Substitution series of a minibinder against holo-[acyl-carrier-protein] synthase

The target is holo-[acyl-carrier-protein] synthase from Leifsonia xyli subsp. xyli.

Target sequence: MIAGIGVDVVDLARFGRSLARTPALRDRLFTEAERGLPVHSLAARFAAKEALIKALGGSEGVRWHDLEIVSDEERNPAFVLRNVVERQALERGIAHIHVSMSHDAGIATAFVVLERDS

Starting binder sequence: QNLDEYEGLSAAQKFLLVIEYLQERMEEYRKEHGLTEEEARPLLPKLVDKAVKFHEEHGKGNMLKKFMN

All structures and effects on binding are computed predictions, presumably sensible estimates, and none has been measured.

1. With A12H and E24Y, both in the binder's first helix, predicted affinity falls. In the parent sequence, binder A12 rests against target F46 and E50, and binder E24 forms a salt bridge with target R21. The mutant cannot be placed reliably on the target. Histidine may crowd its site and tyrosine lacks the charge for the bridge, but their effects are not separated.

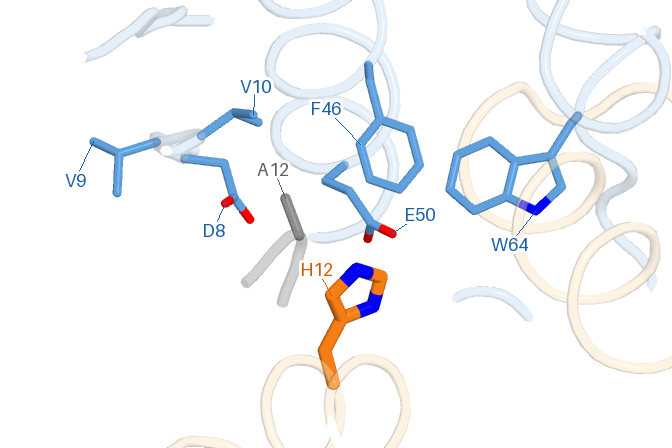
A12H overlaid on the parent's pose, with the old side chain in gray, the new one in orange, and target residues including D8, F46 and E50 in blue. Here and below, any dashes link polar atoms that lie close in one sampled model; a bond that most other predictions lack is treated as absent in the text.

2. Q13E with K60G leaves predicted affinity about the same, and the parent sequence is kept. Like the glutamine, binder E13 lies against target V10 and D11 and hydrogen-bonds to the D11 backbone. It adds a salt bridge to target R14, perhaps offset by repulsion from D11. Binder loop position 60 makes no lasting contact before or after.

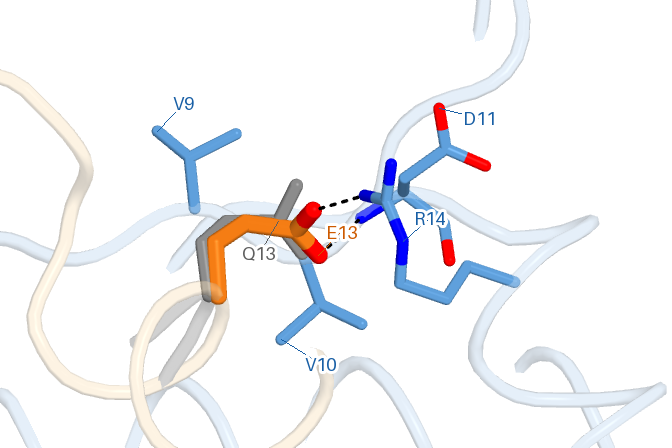
Q13E beside target V10, D11 and R14.

3. The S10Y mutant is a poorer predicted binder. Binder S10, in the loop just before the first helix, hydrogen-bonds to target D8 and the backbone of target V9. With tyrosine the binding mode is uncertain, possibly because the ring holds its hydroxyl too far out to bond with this strand.

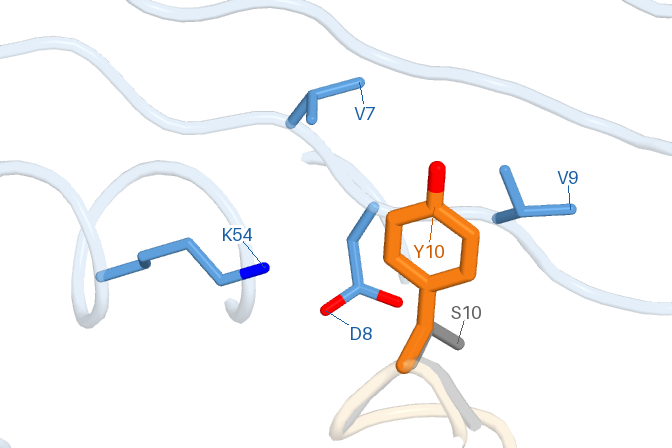
S10Y with target V7, D8, V9 and K54.

4. L17V and E24D together give a predicted gain, and this mutant becomes the parent sequence. On the first helix, binder V17 only grazes target R14, against which the leucine rested, while binder D24 keeps the salt bridge to target R21. Binder E20 loses its packing against target R14 and gains a bridge to target R17. The shorter side chains may allow better charge pairing along this arginine-rich target helix, though neither can be credited alone.

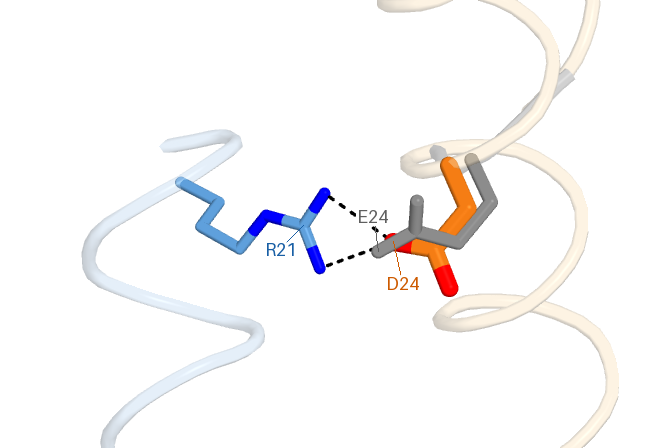
E24D and target R21.

5. Predicted affinity falls sharply with S10I, and no dependable complex is modelled. Isoleucine has no hydroxyl to replace the serine's hydrogen bonds to target D8 and V9. Taken with S10Y, this suggests that the position needs a side chain that is both small and polar.

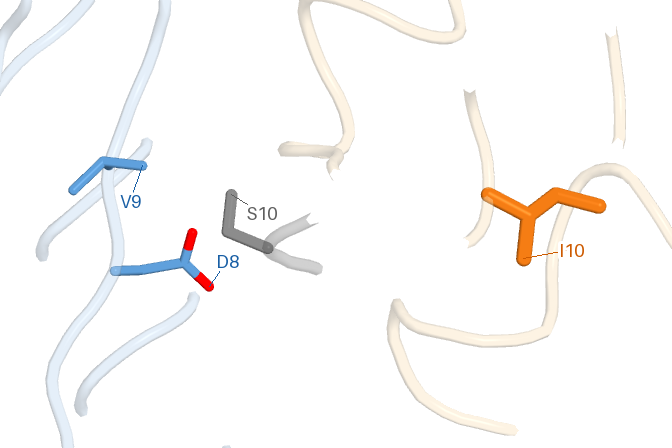
S10I overlaid on the parent's pose, near target D8 and V9.

6. A12V with I19W produces a large predicted loss. In the parent sequence, binder A12 meets target F46 and E50, and binder I19 meets target L25. Both substitutions add bulk to the first helix, and the mutant's placement is unresolved. Either could prevent the helix from settling against the target.

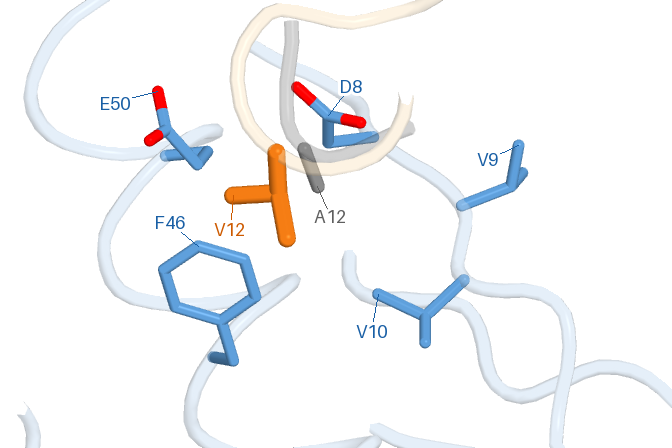
A12V overlaid on the parent's pose, among target D8, F46 and E50.

7. A12Q alone makes a much poorer predicted binder, again without a trustworthy pose. The backbone of binder A12 hydrogen-bonds to target D8 while its methyl group sits against target F46 and E50. So close an approach probably leaves no room for glutamine.

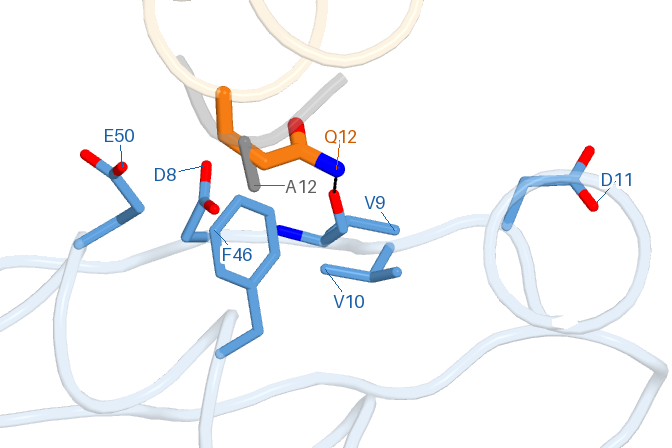
A12Q with target D8, V10, F46 and E50.

8. E57D has little effect on predicted affinity and is not carried forward. Near the end of the second helix, the binder's glutamate only brushes target S59, whereas the aspartate forms a salt bridge with target R63. The backbone of binder Q23 also gains a hydrogen bond to target R21. A charge pair with a target loop may be worth little if water competes for both partners.

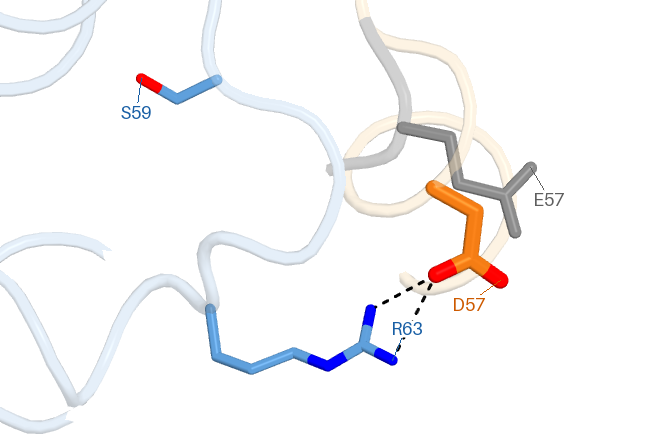
E57D with target S59 and R63.

9. With A12G, predicted affinity falls. Glycine keeps the backbone hydrogen bond to target D8 but gives up the packing against target F46 and E50. Binder S10 also loses its bond to target D8, and binder I19 its contact with target L25. Alanine thus appears to fill a small space that glycine leaves empty, and it may also steady the helix.

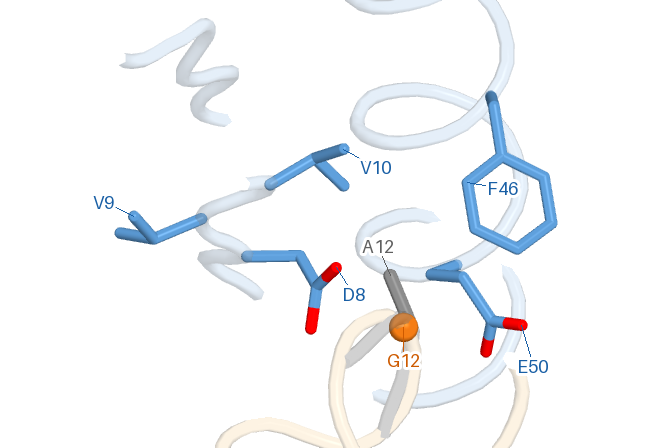
A12G with target D8, F46 and E50.

10. Predicted affinity is essentially unchanged by L44S, so the parent sequence stays. This second-helix position loses its contact with target T22, and binder D49, H55 and E56 lose some packing. In exchange, binder F15 reaches target W64, binder P42 reaches target P23, and the backbone of binder Q23 bonds to target R21. These shifts may roughly cancel.

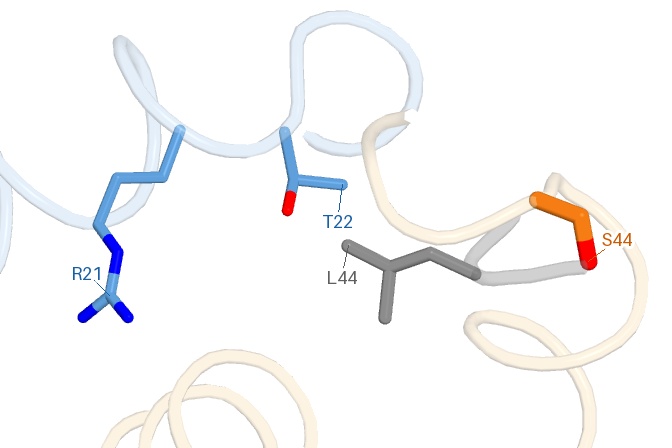
L44S near target R21 and T22.

11. L16S causes a large predicted loss. From the first helix, binder L16 nestles against target R14, F15 and F46, and the mutant has no reliable fit. Serine is probably too small and too polar to cover the aromatic rings and the aliphatic part of the arginine.

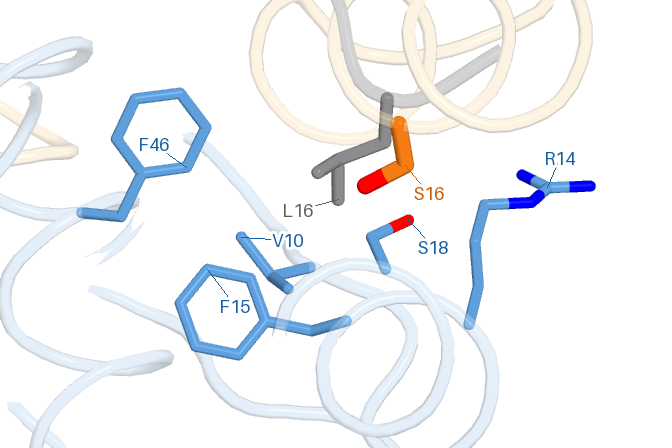
L16S overlaid on the parent's pose, with target R14, F15 and F46.

12. Predicted affinity rises sharply with P45N, which joins the parent sequence. The proline, in the second helix, has no persistent target contact in the preceding parent, and the asparagine only skims target T22 and A24. The backbone of binder Q23 gains a bond to target R21, while binder D49 and H55 stop packing against target R28 and E50, respectively. These contacts do not explain so large an effect. Replacing proline restores a backbone NH and might let the helix adopt a more suitable shape.

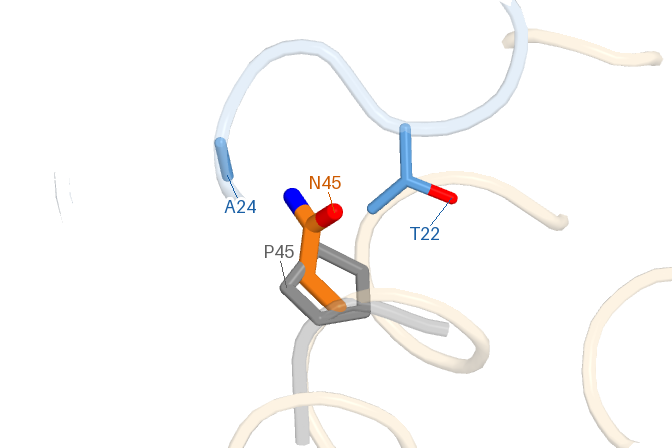
P45N beside target T22 and A24.

13. H55F gives a predicted loss. Binder H55, in the second helix, hydrogen-bonds to target E50 and leans on target W64, whereas phenylalanine holds neither contact. An aromatic ring alone seems insufficient here without a polar group to engage the carboxylate.

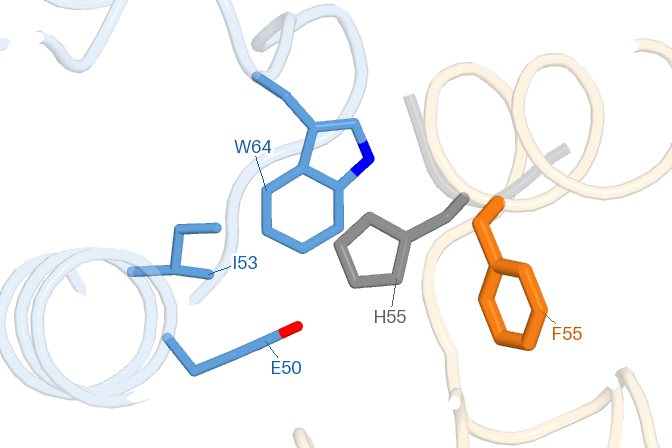
H55F with target E50, I53 and W64.

14. The mutant carrying A12N and F15Y is a much poorer predicted binder, and its position on the target is uncertain. Asparagine enlarges the binder residue facing target F46 and E50. Tyrosine adds a hydroxyl where binder F15 lies among hydrophobic target L25, L29 and F46. Crowding at position 12 could be enough, so the cost of F15Y itself is unknown.

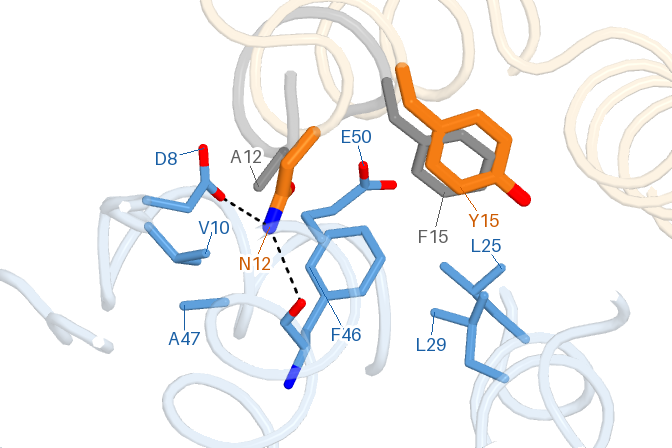
A12N and F15Y with target L25, L29, F46 and E50.

15. Combining A11N with Q13E lowers predicted affinity. At the start of the first helix, binder N11 keeps the alanine's backbone bond to target D8, and neighbouring S10 gains packing against target V9. Binder E13 again bridges to target R14 while lying near the like charge of target D11. The contacts offer no clear cause. The neutral result of mutant 2 casts suspicion on A11N, but that mutant has a different parent and does not isolate Q13E.

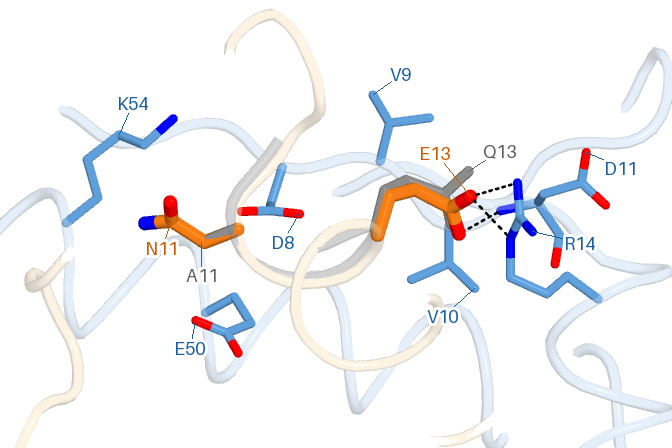
A11N and Q13E with target D8, V9, D11 and R14.

16. A predicted loss follows G59I. Binder G59, in the loop after the second helix, lightly contacts target S59 and E60, whereas isoleucine packs against target I53. The added hydrophobic contact does not account for the loss; the loop may depend on a backbone conformation that glycine adopts more easily.

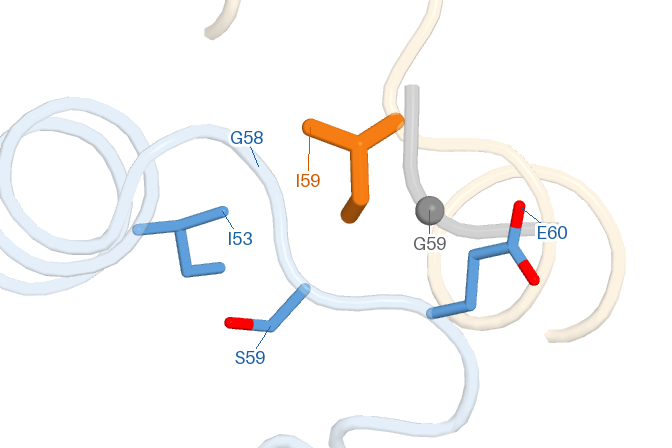
G59I with target I53, G58, S59 and E60.

17. The H55R mutant is a better predicted binder and becomes the parent sequence. Arginine replaces the hydrogen bond to target E50 with a salt bridge, keeps contact with target W64 and also reaches target I53. Binder E56 gains a backbone-to-backbone hydrogen bond with target V62. Together with H55F, this suggests that the site rewards a partner for E50, especially a positive one with a long chain that can pack alongside.

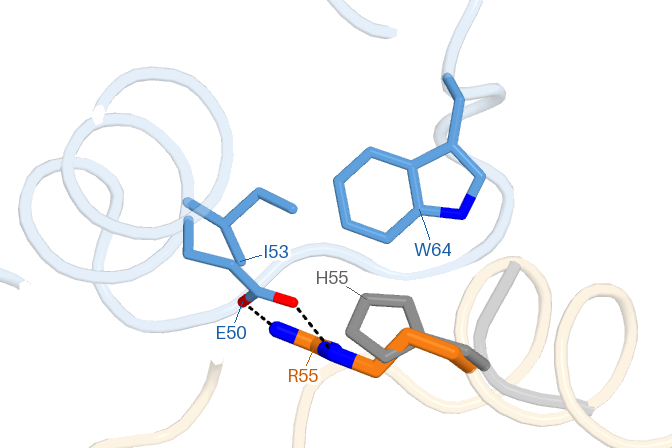
H55R with target E50, I53 and W64.

18. Predicted affinity falls with Q13G. Binder Q13 lies along target V9, V10 and D11 and hydrogen-bonds to the D11 backbone, while glycine makes only glancing contact with target D8 and V9. Losing this hold on the strand, and perhaps some helix stability, apparently outweighs added packing between binder V48 and target L25.

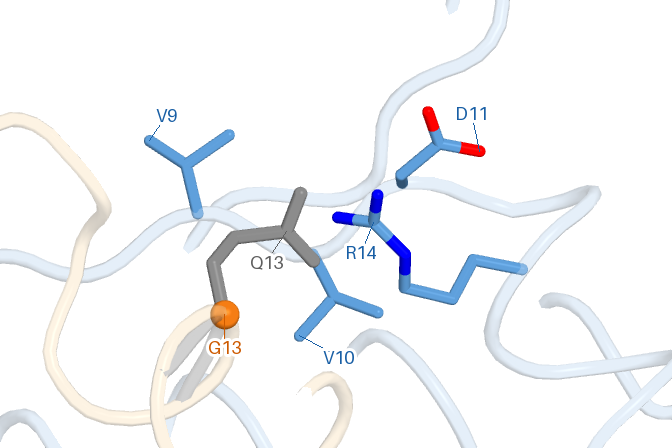
Q13G beside target V9, V10, D11 and R14.

19. Q13E with V17E brings a large predicted loss. Binder E13 gains the bridge to target R14 but no longer packs against target V9, and binder E17, like the valine, scarcely reaches R14. Binder F15 loses contact with target L25 and L29, and binder E56 loses its backbone bond to target V62. Repulsion among binder E13, E17 and E20 might disturb the first helix, although neither substitution is isolated.

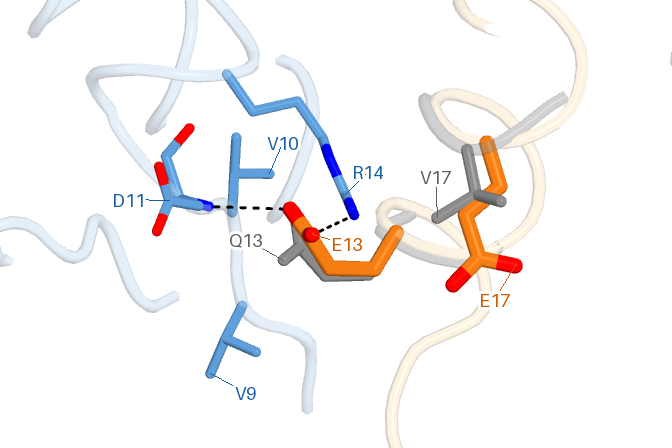
Q13E and V17E with target V10, D11 and R14.

The best design overall is mutant 17, which carries L17V, E24D, P45N and H55R. It is a much better predicted binder than the starting sequence, and its interface is modelled with confidence.

Final binder sequence: QNLDEYEGLSAAQKFLVVIEYLQDRMEEYRKEHGLTEEEARPLLNKLVDKAVKFREEHGKGNMLKKFMN

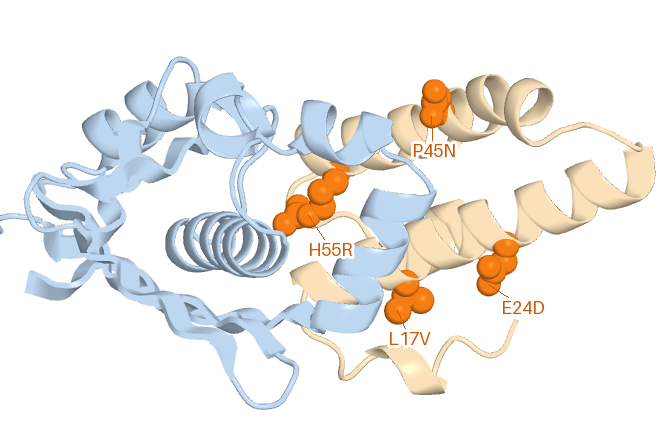
The final complex, with the target in pale blue, the binder in pale orange and the side chains that differ from the start as orange spheres.

Along the target strand from D8 to D11, the predictions favor a close approach: a small hydrogen-bonding serine at binder position 10, backbone bonds from alanines at 11 and 12, and glutamine at 13. Position 12 appears to have room for a methyl group and little more. Binder F15 and L16 supply large hydrophobic side chains for the patch formed by target F15, L25, L29 and F46, with the more direct evidence for L16.

Around this patch, the predictions favor complementary charges. Acidic binder residues 20, 24, 49 and 56 pair with target R14, R17, R21 and R28, and arginine at binder position 55 engages target E50, I53 and W64. Binder Q23 and E56 add hydrogen bonds to the target backbone. Asparagine is preferred to proline at binder position 45, glycine to isoleucine at 59, and V17 with D24 to the starting pair. The predictions argue against bulk at 10 or 12, glycine at 12 or 13, a small polar residue at 16, a nonpolar ring at 55, and glutamates at both 13 and 17.